The target was a SpoU-type tRNA/rRNA methyltransferase domain-containing protein from Bacteria candidate phyla.

Target sequence: MEIHIVLDNIRSAFNVGSIFRSADGAGSVKKIYLCGITTQIDNPKLDKTALGATEMIPSEYYDTTMEAIEELKEKGIPMYSVELTPDAQNFQDIKYPEKIALIFGHEKRGVDEEILKKVDKTVYIPMRGKKESLNVANCASIMLYEITRE

Starting minibinder: EWEEFFELAEEYGFDGLDLLTLISAVIDKLEDEGDEELAEAAQDLFDYFLYAFYVKGADVEDLADFDYEEFDGISDLLKYMYEIFEEYYEN

Modelled complex:
Amino acid sequence: MEIHIVLDNIRSAFNVGSIFRSADGAGSVKKIYLCGITTQIDNPKLDKTALGATEMIPSEYYDTTMEAIEELKEKGIPMYSVELTPDAQNFQDIKYPEKIALIFGHEKRGVDEEILKKVDKTVYIPMRGKKESLNVANCASIMLYEITRE
Amino acid sequence: EWEEFFELAEEYGFDGLDLLTLISAVIDKLEDEGDEELAEAAQDLFDYFLYAFYVKGADVEDLADFDYEEFDGISDLLKYMYEIFEEYYEN
Repeated sequence: MEIHIVLDNIRSAFNVGSIFRSADGAGSVKKIYLCGITTQIDNPKLDKTALGATEMIPSEYYDTTMEAIEELKEKGIPMYSVELTPDAQNFQDIKYPEKIALIFGHEKRGVDEEILKKVDKTVYIPMRGKKESLNVANCASIMLYEITRE
Repeated sequence: EWEEFFELAEEYGFDGLDLLTLISAVIDKLEDEGDEELAEAAQDLFDYFLYAFYVKGADVEDLADFDYEEFDGISDLLKYMYEIFEEYYEN
């Protein structure tokens, strides 16, 4: 399986580092795309939370998320956003392709609307309670383990 | 105490995903309050449960048997689990 992770303007270096750790732990992650305001791997705060995972998982910084999206389209890699939208499907009801890009968004705003228009599918993690959104790093962890558990 | 919490979660029909999302809400609350040390403990618990559910095939009942006293800060964490449960899930 080949997984690409796109971080659409993630604010917190703590969350970025946690996502690197989850990617290393789950396996099958080929590249992390650090887009827009998302921190780059030279940030010392990232080193503390990633615990060496930035050396294990390839990553690249992109000035905009759209640049990362266009690269993935050129490679023919299906792109799924992880976001609660009216047309999102339950993440557990999906047969995932062998190559996939997962797009995670801003802690408060979610995935940018322009990006949502460009993706092939949107999935969501169901939440029973009144909380409307999941922490983005925990969301990535759950998605990665669900997709790779086969 | 932890056993009682897991019995309550089972009575509400929680599965592993429900528990993971509840712990995630606890982490967010602790980060918002600035308690980074306890938030880190909650993250360790999240990672343990994630592995148990997705790799070991455990269910919520299996987690009730774990020795939670081995986690640092675990007593303080339990009260947040109850607070989030009551705030987000009971009403």

All structures and binding effects described here were computed, and none were measured.

## Mutant 1

Binder Leu17 went to Ile, Leu50 to Pro, Glu87 to Tyr and Tyr89 to Gln. On the target, Leu17 had touched Phe91, Ile125, Pro126 and Ile142, and Leu50 had touched Ser141, Ile142 and Tyr145. Glu87 had grazed target Lys130, and Tyr89 had met Arg128.

With these substitutions included, the binder was predicted to fall far behind the starting design. No reliable bound structure emerged, plausibly because proline disrupted helix 3.

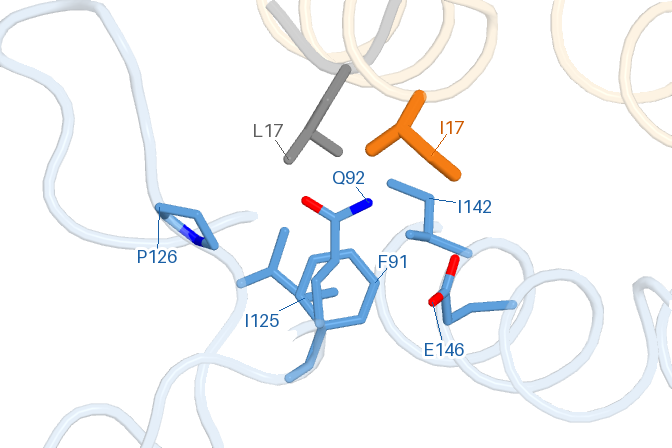
Leu17 to Ile near target Phe91 and Ile142, with the old side chain gray, the new one orange and target residues blue. In every panel, a dashed line is a polar contact in that particular model; the text follows the consensus of the predictions, so the two can differ.

## Mutant 2

Binder Thr21, resting against target Met127 and Leu134, became Ile. Asp47, which had brushed target Arg21, became Asn.

This variant's predicted binding was stronger, making it the current lead. Ile21 kept the same partners, while Asn47 made no lasting contact. Isoleucine probably suited those greasy neighbors better than polar threonine, though either substitution could have contributed.

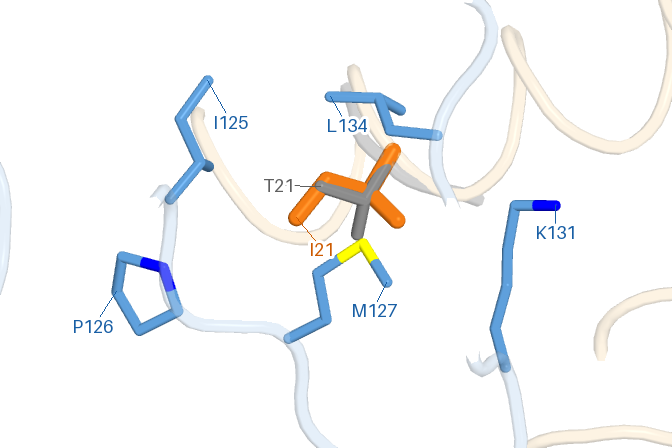
Thr21 to Ile beside target Met127 and Leu134.

## Mutant 3

In binder helix 2, Leu17 went to Tyr in its hydrophobic patch, and Asp18, salt-bridged to target Arg128, went to Asn.

The prediction was much weaker binding than the current lead's. Tyr17 hydrogen-bonded to the target's Pro126 backbone, but it and binder Leu20 lost target Ile142. Asn18 held Arg128 by a hydrogen bond alone. Lost packing and lost charge pairing were both plausible causes.

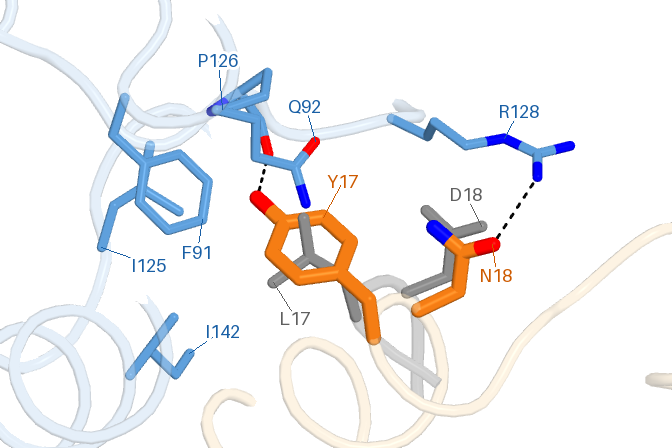
Leu17 to Tyr and Asp18 to Asn near target Pro126, Arg128 and Ile142.

## Mutant 4

Binder Ala25 went to Phe, Asp28 to Asn, Glu31 to Leu and Leu50 to Val. Ala25 and Asp28 had contacted target Lys131, with Asp28 also bonding to Asn135. Glu31 had lain against target Phe14, and Leu50 against Ser141, Ile142 and Tyr145.

Given this set, the binder was expected to outbind the current lead, and replaced it. Phe25 reached target Met127 and Glu132, Asn28 traded the Lys131 salt bridge for a hydrogen bond to the Ser133 backbone, and Val50 kept only Tyr145. Leu31 and now Ala39 covered target Phe14. Better burial of nonpolar surface may have helped.

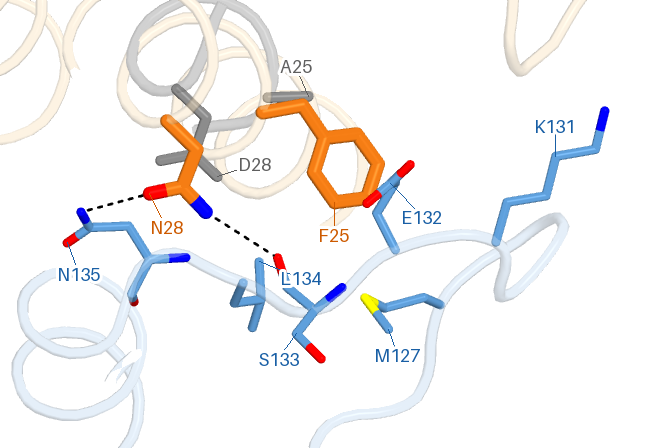
Asp28 to Asn and Ala25 to Phe near target Met127, Ser133 and Asn135.

## Mutant 5

Binder Asp18, the partner of target Arg128, became Ser. Leu20, which had leaned on target Ile142, became Phe.

For this pair, modelled binding was far weaker than the current lead's. Phe20 still met Ile142, but Ser18 hardly reached Arg128, making the missing salt bridge a likely culprit.

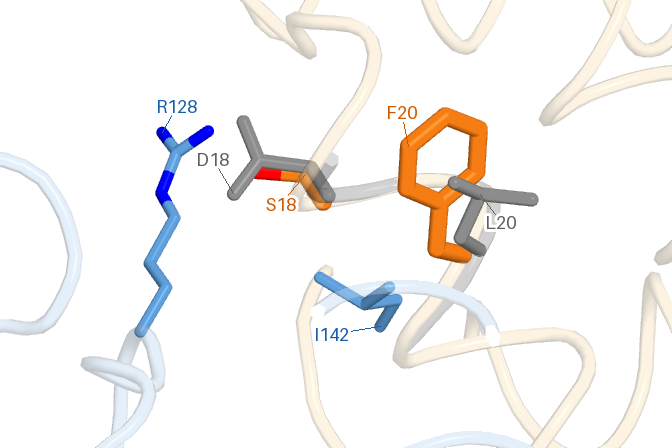
Asp18 to Ser and Leu20 to Phe with target Arg128 and Ile142.

## Mutant 6

Binder Asp18, paired with target Arg128, went to Thr. Phe25, lying over target Met127 and Glu132, went to Tyr.

The computed verdict was a large drop from the current lead. Tyr25 kept its neighbors, and Thr18 touched Arg128 without a salt bridge. Every Asp18 replacement fared badly, suggesting that its charge mattered, although none was tested alone.

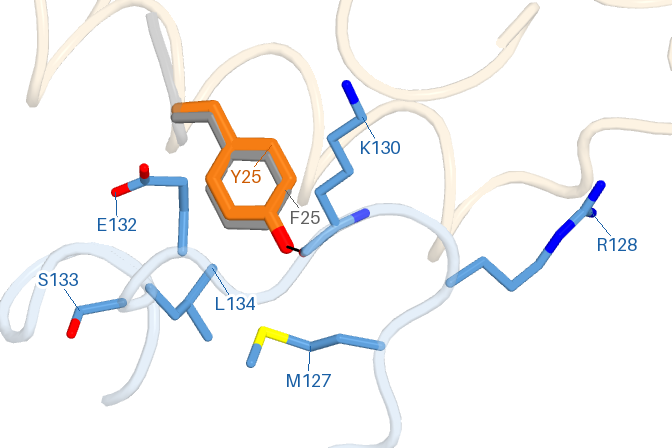
Phe25 to Tyr beside target Met127 and Glu132.

## Mutant 7

Binder Asp32, salt-bridged to target Lys108, became Asn. Glu36, at the fringe of target Phe14, became Tyr.

With both in place, the binder was predicted to track the current lead closely, and neither was kept. Asn32 lost the bridge and Tyr36 only skimmed Phe14. That charge pair apparently contributed little.

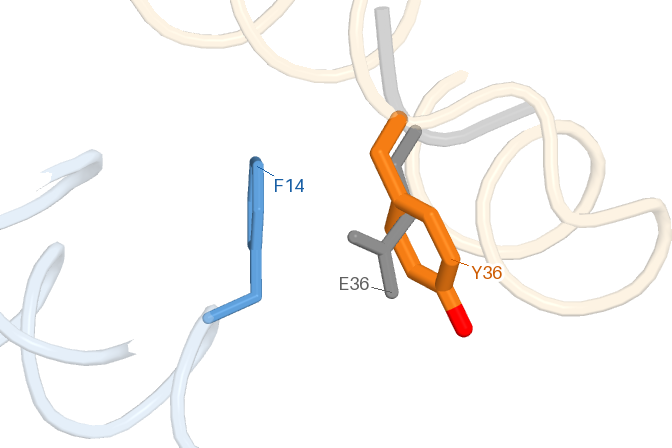
Glu36 to Tyr near target Phe14.

## Mutant 8

In binder helix 5, Glu87 went to Asn and Tyr88 to Gln. Glu87 had grazed target Lys131, while Tyr88 had rested on Lys131 and hydrogen-bonded to Glu132.

This variant's predicted binding surpassed the current lead's, so both substitutions stayed. The Asn87 backbone bonded to target Lys131, and Gln88 bonded to the Lys131 backbone while touching Gly129 and Glu132. Smaller, neutral polar residues perhaps fitted this loop better.

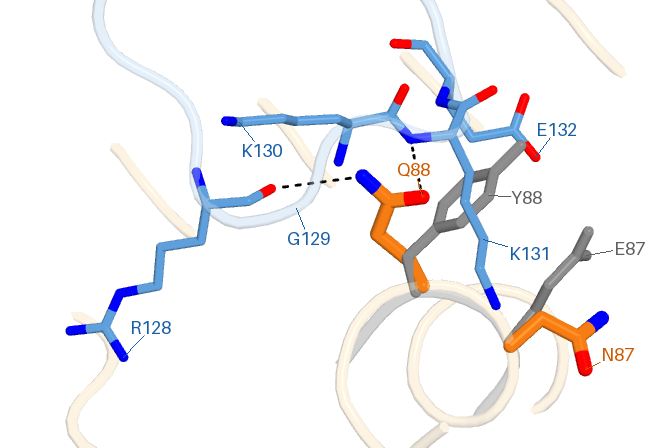
Tyr88 to Gln and Glu87 to Asn near target Gly129, Lys131 and Glu132.

## Mutant 9

Binder Asn28, hydrogen-bonded to target Asn135 and the Ser133 backbone, became Gln. Val50, against target Tyr145, became Thr.

The prediction came out far below the current lead. Gln28 kept its Asn135 bond but lost Ser133, and binder Gln88 let go of target Lys131. Thr50 still met Tyr145. The longer amide may have fitted poorly, or the hydroxyl may have been costly to bury.

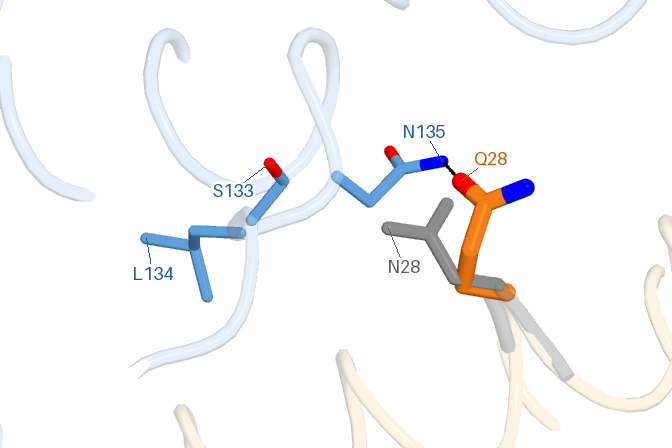
Asn28 to Gln beside target Ser133 and Asn135.

## Mutant 10

Binder Ala39, sitting on target Phe14, went to Glu. Ile84, just within reach of target Glu132, went to Val.

Carrying these, the binder was expected to underperform the current lead. Glu39 still touched Phe14, Val84 had no stable partner, and binder Gln43 lost target Ser18. A charge against the aromatic ring was probably unfavorable.

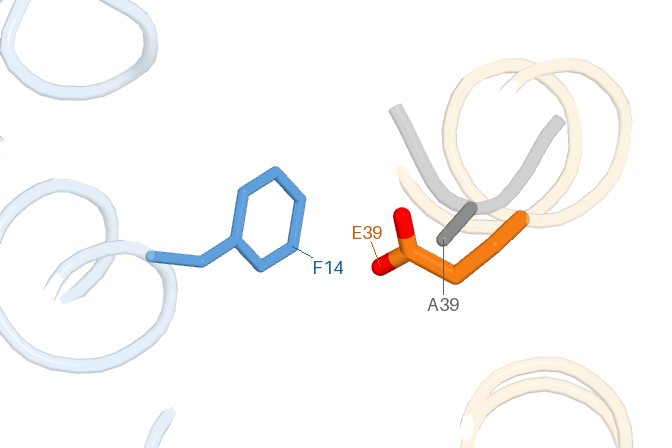
Ala39 to Glu beside target Phe14.

## Mutant 11

Binder Ser24, hydrogen-bonded to target Asn138 and the Asn135 backbone, became Glu. Leu31, covering target Phe14, became Lys.

Here, computed binding was far weaker than the current lead's, and the binder could not be placed with confidence. Glutamate may have crowded serine's snug site, while lysine brought charge to a nonpolar contact.

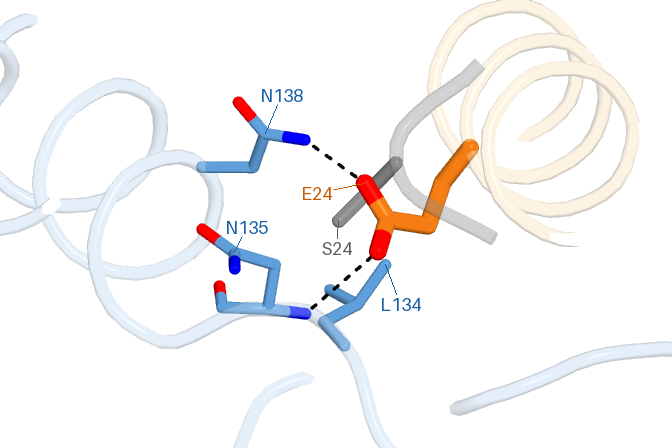
Ser24 to Glu near target Asn135 and Asn138.

## Mutant 12

Binder Glu36, then salt-bridged to target Lys45, went to Ala. Tyr54, spanning target Tyr145, Glu146 and Arg149, went to Val.

The forecast was a steep loss relative to the current lead. Ala36 only brushed target Phe14, Val54 no longer reached Glu146, and binder Leu20 lost target Ile142. The shorter side chains likely gave up useful contact at both ends of helix 3.

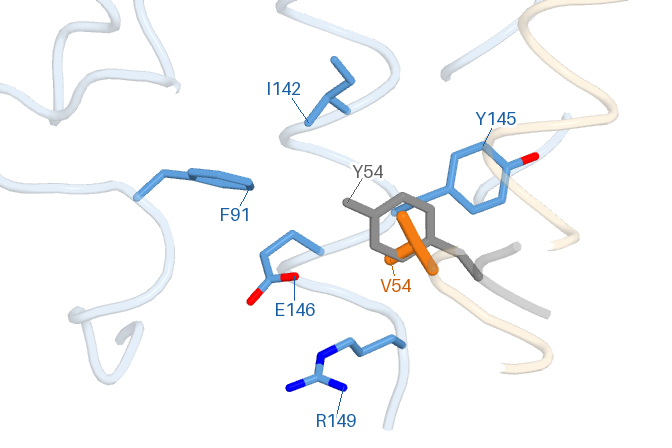
Tyr54 to Val near target Tyr145, Glu146 and Arg149.

## Mutant 13

Binder Glu40, against target Phe14, became Ile. Asn47, marginally touching target Arg21 and Ser22, became Glu.

With this pair included, the binder was predicted to outbind the current lead, and took its place. Ile40 met target Phe14 and Lys48, while Glu47 lay against Arg21 and hydrogen-bonded to Ser22 and Ser141. Binder Ile27 also joined the Phe14 cluster. Nonpolar cover for the ring and glutamate's longer reach could both have helped.

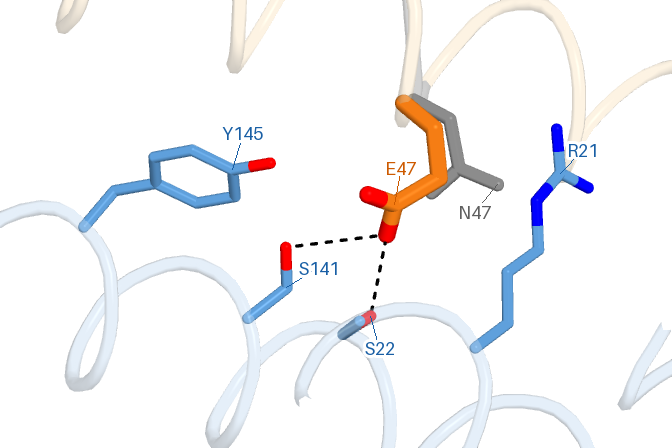
Asn47 to Glu with target Arg21, Ser22 and Ser141.

## Mutant 14

Binder Ile21 went to Trp, Leu31 to Met, Ile40 to Met and Gln88 to Glu. Ile21 had touched target Met127 and Leu134, Leu31 and Ile40 had covered target Phe14, and Gln88 had bonded to target Glu132.

This combination's modelled binding was far below the current lead's. Both methionines kept Phe14, and Glu88 switched to the target backbone at Lys130 and Lys131. Trp21 spread across the Met127 loop, while binder Leu17 lost target Phe91 and Ile142. Tryptophan's bulk may have displaced neighboring contacts.

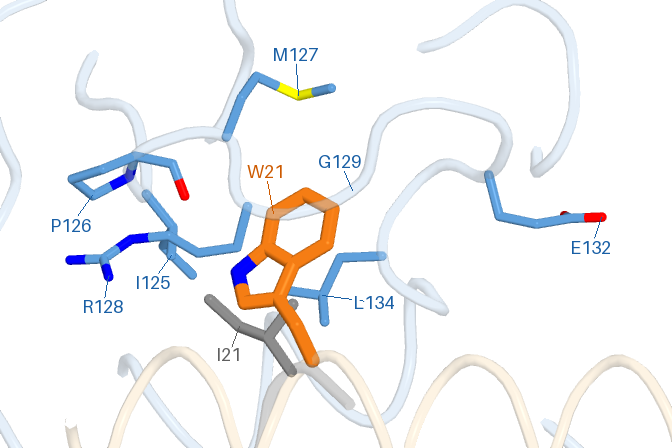
Ile21 to Trp near target Pro126, Met127 and Leu134.

## Mutant 15

Binder Leu20 went to Val, Phe46 to Pro, Tyr54 to Leu and Gln88 to Glu. On the target, Leu20 and Phe46 had shared Ile142, with Phe46 also touching Asn138 and Ser141. Tyr54 had covered the target's Tyr145 patch, and Gln88 had held Glu132.

The prediction was much weaker binding than the current lead's, with no dependable bound arrangement. Proline in helix 3 was again a suspect, but its effect was not isolated.

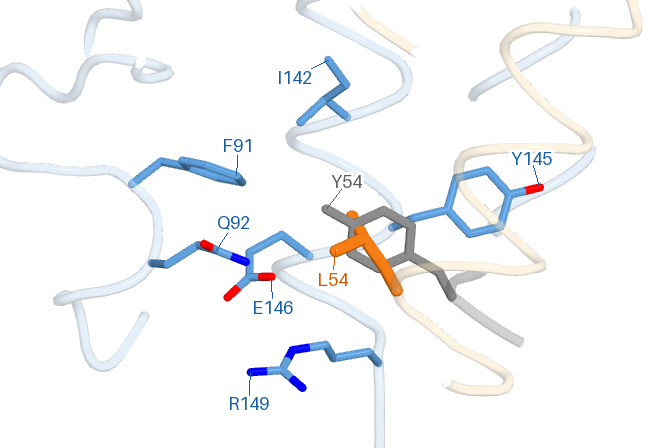
Tyr54 to Leu near target Tyr145, Glu146 and Arg149.

## What this target wants

Mutant 13 was the best design, with a confidently modelled interface and far better predicted binding than the start. It carried Thr21 to Ile, Ala25 to Phe, Asp28 to Asn, Glu31 to Leu, Glu40 to Ile, Asp47 to Glu, Leu50 to Val, Glu87 to Asn and Tyr88 to Gln.

Final sequence: EWEEFFELAEEYGFDGLDLLILISFVINKLLDEGDEELAIAAQDLFEYFVYAFYVKGADVEDLADFDYEEFDGISDLLKYMYEIFENQYEN

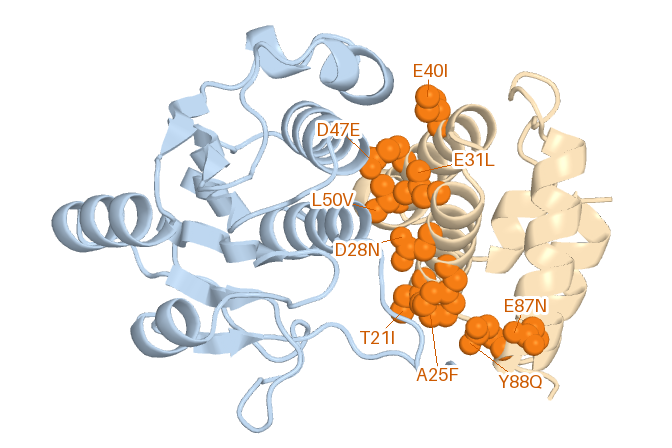
The final complex, with the target pale blue, the binder pale orange and side chains that differ from the start as orange spheres.

Substitutions always came in groups, so preferences at single positions are inferences. The predictions favored nonpolar binder residues on the target's greasy patches: Leu17, Leu20 and Phe46 around Ile142, Ile21 and Phe25 at Met127, and Leu31, Ala39 and Ile40 around Phe14. Val50 and the large ring of Tyr54 suited target Tyr145.

They also favored polar residues of the right length and charge: acidic Asp18 for target Arg128, small Ser24 for Asn138, Asn28 for Ser133 and Asn135, and Glu47 for Ser22 and Ser141. Neutral amides at binder positions 87 and 88 suited the target's Lys130 to Glu132 stretch.

The predictions argued against proline in helix 3, removing the charge at binder position 18, oversized residues at 21 or 24, shrinking Tyr54, and adding charge against target Phe14.